Substitutions at the interface between a nanobody and a DNA-packaging protein

The surface covered by the binder is formed by helices and a neighbouring loop of the target. The helices offer acidic side chains beside small and greasy ones, while the loops contribute serines, aromatic rings and an arginine. The target is a DNA-packaging protein, possibly one domain of it, and the binder is a nanobody, whose three variable loops (CDR1, CDR2 and CDR3) make the contacts. Both the structures and the effects on binding described here are computed estimates, and none has been tested by experiment.

Target sequence: MDNLSRLKLRTGEPDEAILEDCLESAKSAILARRYPYGEWPDELESRYLDLQFRCAMDLYNRIGAEGELSHSENGISRSYESSWISESLLQEVTPIAKVVT

Starting nanobody sequence: QVQLVESGGGLVQTGGSLRLSCAASGRSSSIFAMGWFRQAPGKEREFVSSIYLVSKRAFYANSVKGRFTISRDNAKNTVYLQMNSLKAEDTAVYYCAAEPFLYPDEDDEEFYNYWGQGTQVTVSS

In silico complex, binder last:
């Protein structure tokens, strides 16, 4: 079962575009951690597909909670390098080391 | 790093139309959403519109709904802002911006980490 179908079953979300957005952002967050030296492949490695699902679920739940609680929150730190995905999930990614001499 | 280049600004009469373009170059695969902010003289920069690049979900400030349309073409990292029924209050420098991930507040400039130089739009009677 692909991750979009898994998300549809798990969330009951009627708008697939919202789930696709969560999957795309989760994919980018994983790739950013996997390839810190800027060579991203087009496809996510199969070993990270389940992580992508879990990251997308986390993001979906967080976006919903923030939308209910506040608008214009000023306490959020600048997040240039990070997504709105739990760090414990992203720590499952093993960064590829690049040794160049 | 990503570079954003705006074009299409200019002088137009009230009721007229302009189309702004923003082209992204560099590490464009790291962009989740692109959008437009504007700043009139003596005012703070404000959100205008944004679009998510894959799903093409679009968002608009209330002041421009029904008059402006944001779109993305098949060139992936180029977005357009079609501005119709322009008013004097639309006069501003328009900035293209991009954000790397999905964030809760698409209208919060603090989540946009790439910015263009801006293009002037002037609406005169």
């Amino acid at each position: 079962m692909d991750n979009l179908s898994r998300l549809k079953l798990r969330t009951g979300e009627p708008d697939e575009a919202i789930l696709e957005d969560c999957l795309e952002s989760a994919k980018s967050a994983i790739l950013a951690r996997r390839y810190p030296y800027g060579e991203w492949p087009d496809e996510l490695e199969s070993r990270y597909l389940d992580l992508q699902f879990r990251c997308a679920m986390d993001l979906y739940n967080r976006i919903g909670a923030e939308g209910e609680l506040s608008h214009s929150e000023n306490g959020i730190s600048r997040s240039y390098e990070s997504s709105w995905i739990s760090e414990s999930l992203l720590q499952e990614v093993t960064p590829i080391a690049k040794v160049v001499t | 790093q990503v570079q954003l280049v705006e074009s299409g600004g200019g002088l137009v009469q009230t009721g007229g139309s302009l189309r702004l373009s923003c082209a992204a170059s560099g590490r464009s695969s790291s962009i989740f959403a692109m959008g437009w902010f504007r700043q009139a003289p003596g005012k703070e920069r404000e959100f205008v519109s944004s679009i998510y690049l894959v799903s093409k979900r679009a968002f608009y400030a209330n002041s421009v709904k029904g008059r402006f349309t944001i779109s993305r073409d098949n060139a992936k990292n180029t977005v357009y802002l079609q501005m119709n029924s322009l008013k004097a209050e639309d006069t501003a420098v328009y900035y293209c911006a991009a954000e790397p991930f999905l964030y809760p507040d698409e209208d919060d400039e603090e989540f946009y980490n790439y910015w263009g130089q801006g293009t002037q739009v002037t609406v005169s009677s």

Residues are numbered sequentially along each chain. In the starting model, CDR1 of the binder places S30 against target W40 and F32 against target D21, E24 and S25. In CDR2, Y52 rests on D21, V54 on E24, and S55 hydrogen-bonds to D21, while R57 touches A17 and forms a salt bridge with D21. CDR3 contributes most of the greasy contact: F101 lies against S28, A29, E81, S82 and S83; L102 against D21, C22, L59 and I63; Y103 against W84; and P104 against I63, E66 and W84. The backbone of L102 also hydrogen-bonds to S25, and the side chain of Y103 to the backbone of S82. This starting nanobody is the first working design.

The first candidate carries R27->S in CDR1. In the working design, R27 makes only marginal contact with target W40. If R27->S is introduced into the binder, binding to the target is predicted to weaken. The model no longer gives a trustworthy placement, so no new contacts can be read. One possible reason is the loss of a long, positively charged side chain near an acidic surface.

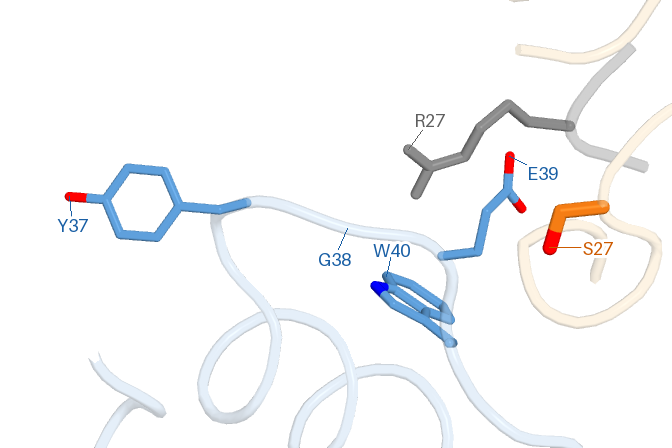
Close-up of R27->S near target E39 and W40, with the old side chain in gray, the new one in orange and the target's residues in blue. Each close-up shows one of several predicted models, with close polar atoms joined by dashes; the text goes by what most predictions agree on, which may be fewer bonds.

The second candidate combines F32->L in CDR1 with L102->M in CDR3. F32 packs against target D21, E24 and S25, and L102 sits among D21, C22, L59 and I63. For this pair, we would expect binding to be weaker than the working design's. The modelled interface becomes uncertain, and the pair alone cannot show which substitution matters more.

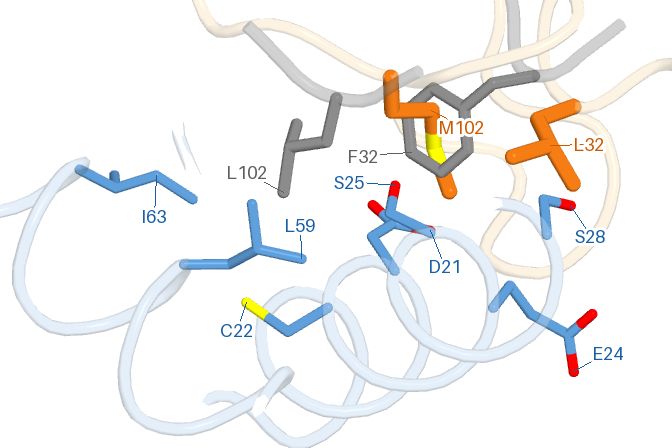
Close-up of F32->L and L102->M beside target D21, E24, L59 and I63.

Next comes F101->I in CDR3, where the phenylalanine lies against target S28, A29, E81, S82 and S83. This variant is predicted to be strongly affinity-lowering relative to the working design. No reliable set of contacts remains. Isoleucine is still greasy but has no aromatic ring, which may be what the site misses.

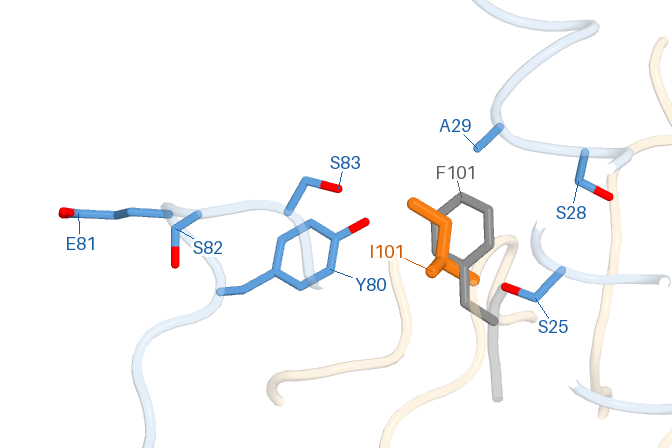
Close-up of F101->I beside target S28, A29, S82 and S83.

The same position is then given a larger aromatic residue, F101->W, against the same target residues. The F101->W variant is predicted to lose much of the working design's affinity. Its placement on the target cannot be trusted. The ring is kept here, so the extra bulk of tryptophan is a plausible cause.

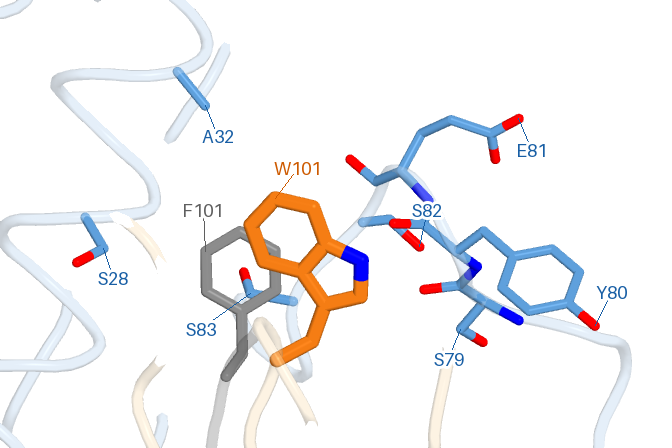
Close-up of F101->W, laid onto the earlier design's pose, beside target S28, E81, S82 and S83.

F101->Y keeps the ring at nearly its original size and adds a hydroxyl group. The residue it replaces touches S28, A29 and the E81 to S83 stretch of the target. If this substitution were made, binding would probably be badly compromised, according to the prediction. The model again fails to settle the interface. The added polarity may suit this spot poorly.

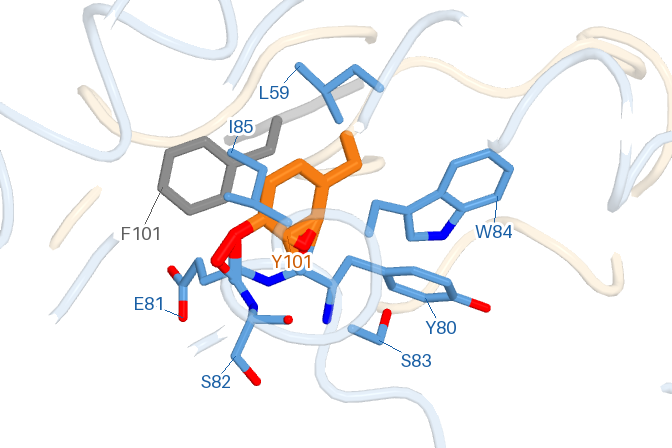
Close-up of F101->Y beside target E81, S82, S83 and W84.

Another candidate joins F101->S with P104->I, both in CDR3. F101 covers the serine-rich contact just described, and P104 packs against target I63, E66 and W84. If both are introduced into the binder, binding to the target is expected to weaken greatly. No dependable contacts survive in the model. Serine is too small and polar to replace the phenylalanine's greasy surface, although the share owed to P104->I remains unknown.

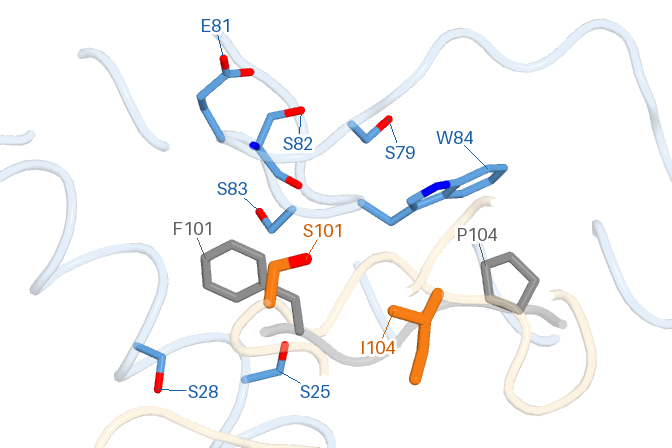
Close-up of F101->S and P104->I, laid onto the earlier design's pose, beside target S28, S82, S83 and W84.

Attention returns to CDR1 with S29->T, a substitution that adds one methyl group. S29 only grazes target W40. For the S29->T variant, we would expect binding to be far weaker than the working design's. The binder's position becomes unclear in the model, and the slight original contact does not explain so large a predicted drop.

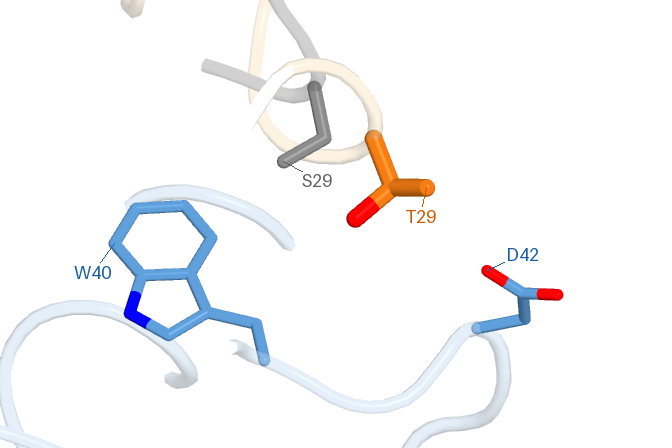
Close-up of S29->T beside target W40 and D42.

The following candidate pairs F32->N in CDR1 with S55->T in CDR2. F32 packs on target D21, E24 and S25, while S55 hydrogen-bonds to D21. The double variant is predicted to be strongly affinity-lowering. Its contacts can no longer be assigned with confidence. Asparagine replaces a greasy ring with a small polar group, a likely handicap, but the effect of S55->T is not separated from it.

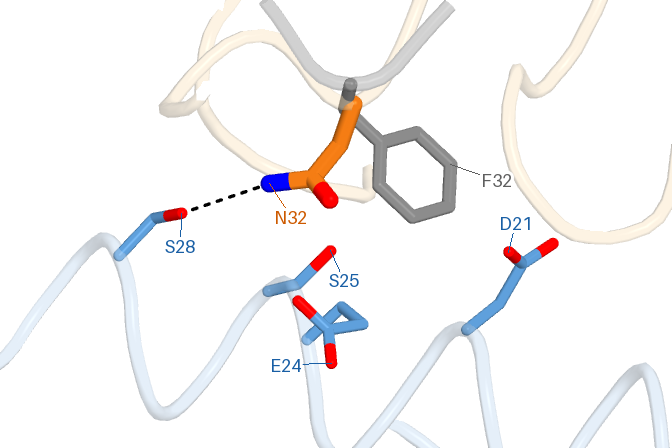
Close-up of F32->N beside target D21, E24, S25 and S28.

S29->L and P104->K are tried together. S29 has its glancing contact with target W40, and P104 packs against I63, E66 and W84. This variant of the binder is predicted to lose a great deal of affinity. The modelled complex is not well defined. Lysine puts a charge where a compact, greasy residue had met I63 and W84, which may contribute, though the two effects cannot be divided.

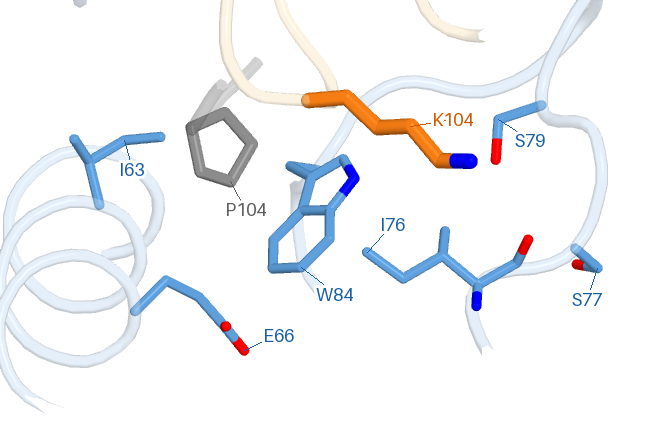
Close-up of P104->K, laid onto the earlier design's pose, beside target I63, E66 and W84.

In Y112->V, the changed CDR3 residue has no steady contact with the target. If the substitution were made, binding would probably be severely compromised, the prediction suggests. The loop's placement is no longer dependable. Direct contacts offer no explanation; the loss of a large aromatic side chain might disturb the binder's own loop.

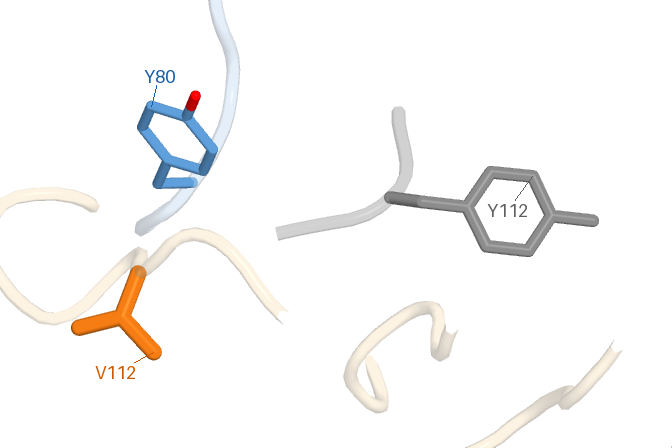
Close-up of Y112->V, laid onto the earlier design's pose, with target Y80.

S30->N in CDR1 is combined with R57->K in CDR2. S30 packs on target W40; R57 touches A17 and forms a salt bridge with D21. If the pair is introduced into the binder, binding is predicted to weaken greatly. The model offers no firm interface to compare. Lysine keeps the positive charge, so charge alone may not satisfy the site, but S30->N could also be responsible.

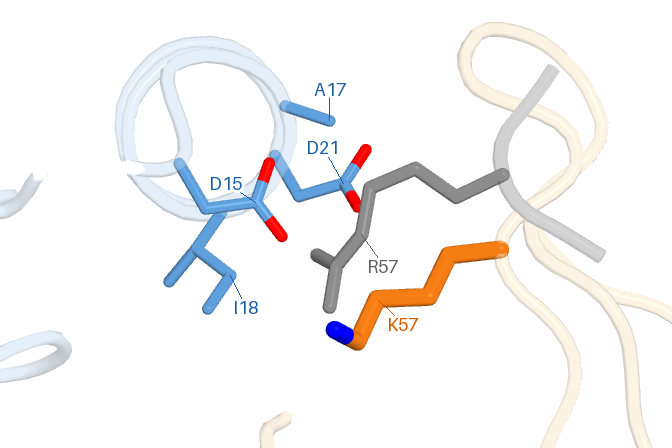
Close-up of R57->K beside target A17, I18 and D21.

The next pair is E99->A and L102->P, both in CDR3. E99 has no steady target contact, whereas L102 fills the space among target D21, C22, L59 and I63, and its backbone hydrogen-bonds to S25. For this variant, we would expect binding to be much weaker than the working design's. The contacts are lost to uncertainty. Proline is smaller and more rigid than leucine, which may matter here, but E99->A is not ruled out.

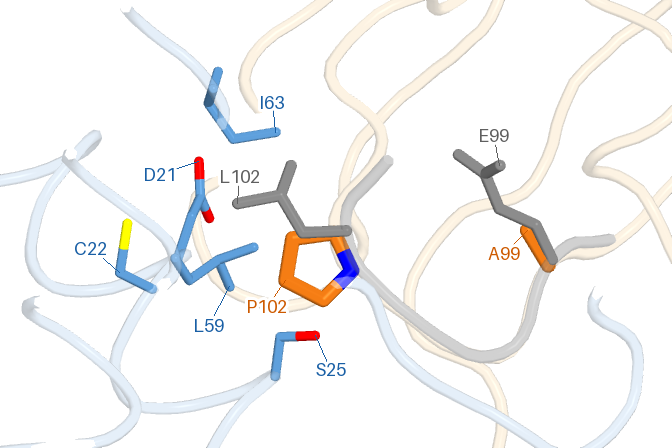
Close-up of E99->A and L102->P, laid onto the earlier design's pose, beside target D21, C22, L59 and I63.

F32->T and L102->T place threonine at two greasy contact points: F32 against target D21, E24 and S25, and L102 against D21, C22, L59 and I63. The double variant is predicted to be strongly affinity-lowering. No stable arrangement can be read from the model. Threonine is smaller and more polar than either original residue, so lost greasy contact is a reasonable inference for the pair.

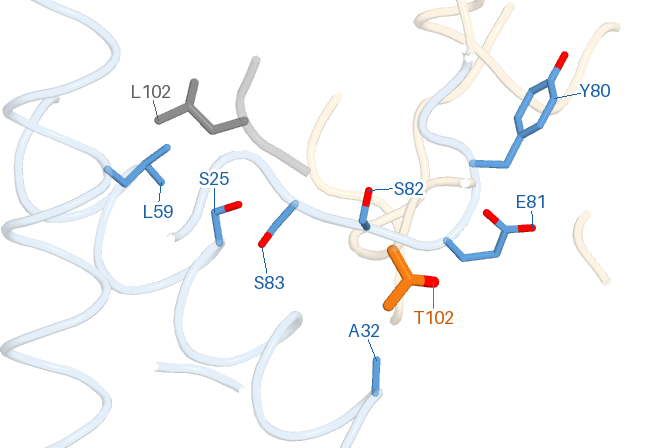
Close-up of L102->T, laid onto the earlier design's pose, beside target S25, L59, S82 and S83.

F32->L is now examined alone, at the contact with target D21, E24 and S25. The variant is predicted to lose affinity relative to the working design. Its interface is not resolved with confidence. Leucine remains greasy, so the missing aromatic ring is the likelier problem. This single substitution also suffices for a predicted loss without L102->M, whose own effect stays open.

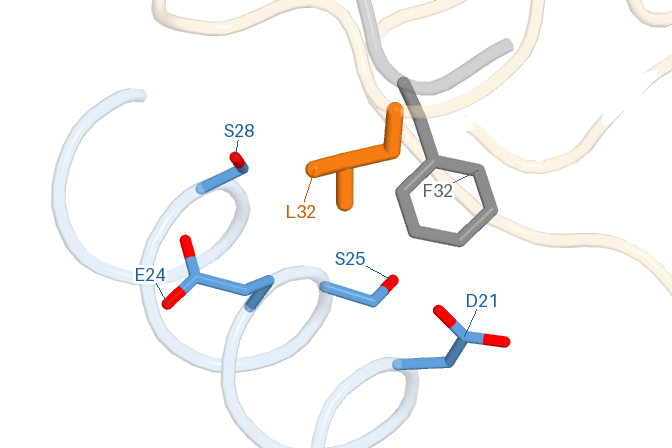
Close-up of F32->L beside target D21, E24, S25 and S28.

R57->I tests the CDR2 arginine by itself. R57 touches target A17 and forms a salt bridge with D21. If this substitution were made, binding would probably be greatly compromised, by the model's estimate. No trustworthy contacts replace the old ones. Isoleucine is uncharged and cannot form the salt bridge, which is the simplest explanation.

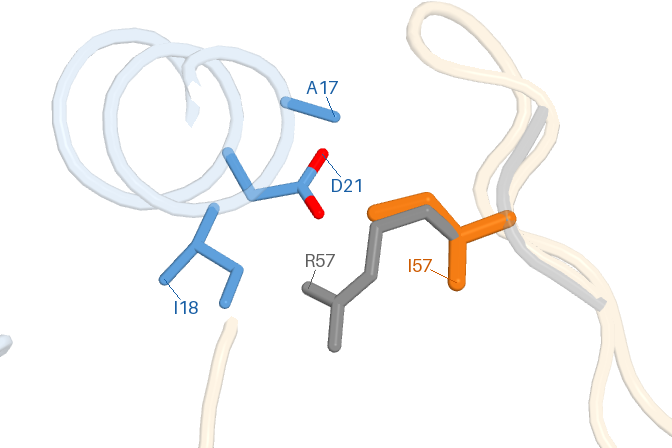
Close-up of R57->I, laid onto the earlier design's pose, beside target A17, I18 and D21.

V54->A trims another CDR2 residue, one that packs on target E24. If V54->A is introduced into the binder, binding to the target is predicted to improve. A54 still packs on E24, while P104 gives up its contact with E66. The contacts do not account for the gain, although the smaller side chain evidently suffices to touch E24. The working design now carries V54->A.

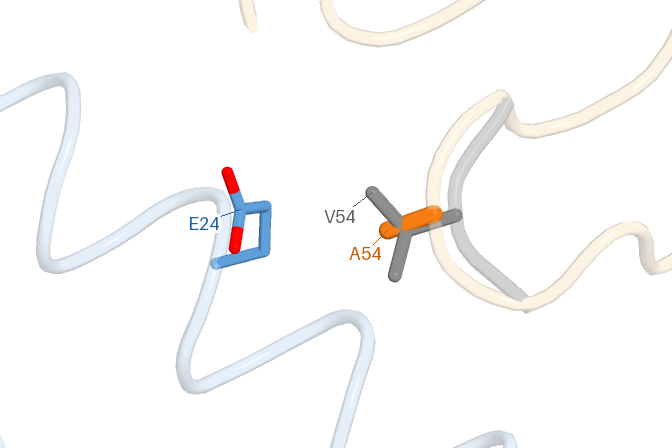
Close-up of V54->A beside target E24.

A33->G is added to that design in CDR1, where A33 has no steady target contact. For the A33->G variant, we would expect binding to be stronger than that of the working design. G33 makes no steady contact either, so the interface does not explain the improvement. A33->G is carried forward with V54->A.

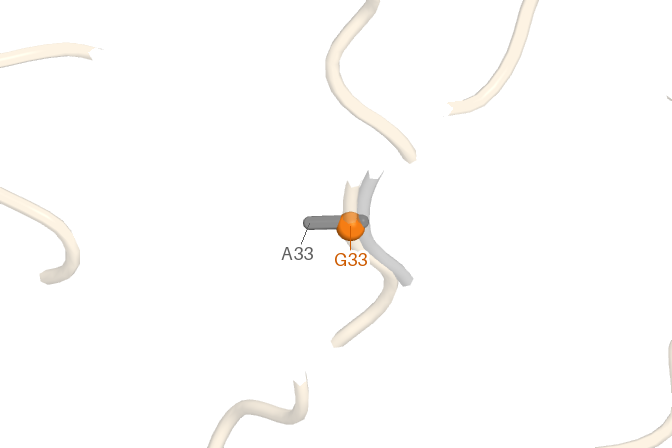
Close-up of A33->G, with no target residue close enough to be drawn.

L53->F in CDR2 and F111->Y in CDR3 are then introduced together. L53 has no steady target contact, and F111 packs on target R78. The double variant is predicted to be affinity-enhancing relative to the working design. F53 still makes no steady contact, but Y111 packs on both R78 and S79. Elsewhere, the backbone of S55 gains a hydrogen bond to D21, Y103 packs on Y80, and the backbones of E110 and Y80 pair. The broader contact may help, but credit cannot be divided between the two substitutions. Both join the working design.

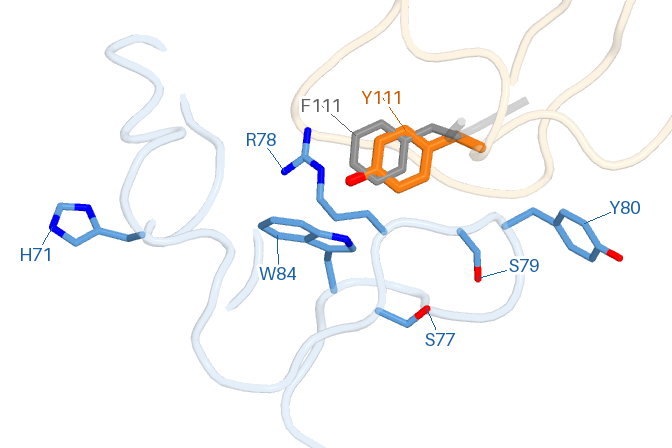
Close-up of F111->Y beside target R78, S79 and Y80.

F32->D returns to CDR1, at the phenylalanine packed on target D21, E24 and S25. The F32->D variant is predicted to lose much of the working design's affinity. The modelled placement becomes unreliable. Aspartate brings a negative charge towards acidic D21 and E24, so repulsion and the loss of the greasy ring are both plausible reasons. The substitution is not carried forward.

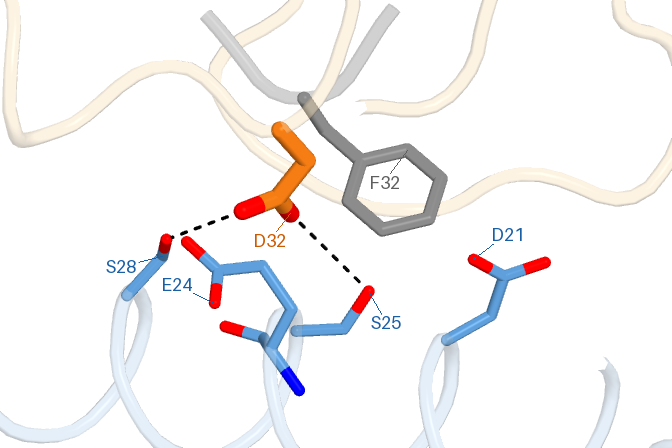
Close-up of F32->D beside target D21, E24, S25 and S28.

The overall best candidate is therefore the design carrying A33->G, L53->F, V54->A and F111->Y, with predicted binding far stronger than that of the starting nanobody.

Final nanobody sequence: QVQLVESGGGLVQTGGSLRLSCAASGRSSSIFGMGWFRQAPGKEREFVSSIYFASKRAFYANSVKGRFTISRDNAKNTVYLQMNSLKAEDTAVYYCAAEPFLYPDEDDEEYYNYWGQGTQVTVSS

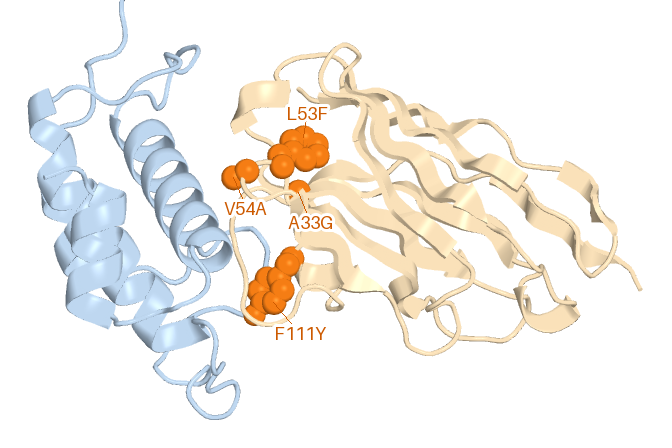
The whole final complex, with the target in pale blue, the binder in pale orange and the side chains that differ from the start as orange spheres.

For this target, the predictions favor a binder that keeps F101 against S28, A29, S82 and S83. Isoleucine, tryptophan and tyrosine each fare far worse there alone, which suggests a need for an aromatic, nonpolar side chain of phenylalanine's size. F32 is similarly favored beside D21, E24 and S25: leucine weakens predicted binding and aspartate does so more severely, while asparagine and threonine were tried only in pairs. At position 57, an arginine that can reach D21 is preferred; isoleucine is strongly disfavored, and lysine remains unresolved because it came with another substitution.

L102 supplies greasy contact with L59 and I63, and P104 meets I63 and W84, but every replacement at these positions came in a pair, so keeping both is a cautious choice. At position 54, a small alanine is favored over valine. In the final model, Y111 lies on R78 and S79, while D105 and D108 form salt bridges with R78, so aromatic and acidic side chains both suit that edge. What to avoid is clearest in the single substitutions: adding negative charge at position 32, removing the positive charge at 57, or changing the size or polarity of the ring at 101. The predicted losses from S29->T and Y112->V also advise care with residues that make little or no direct contact.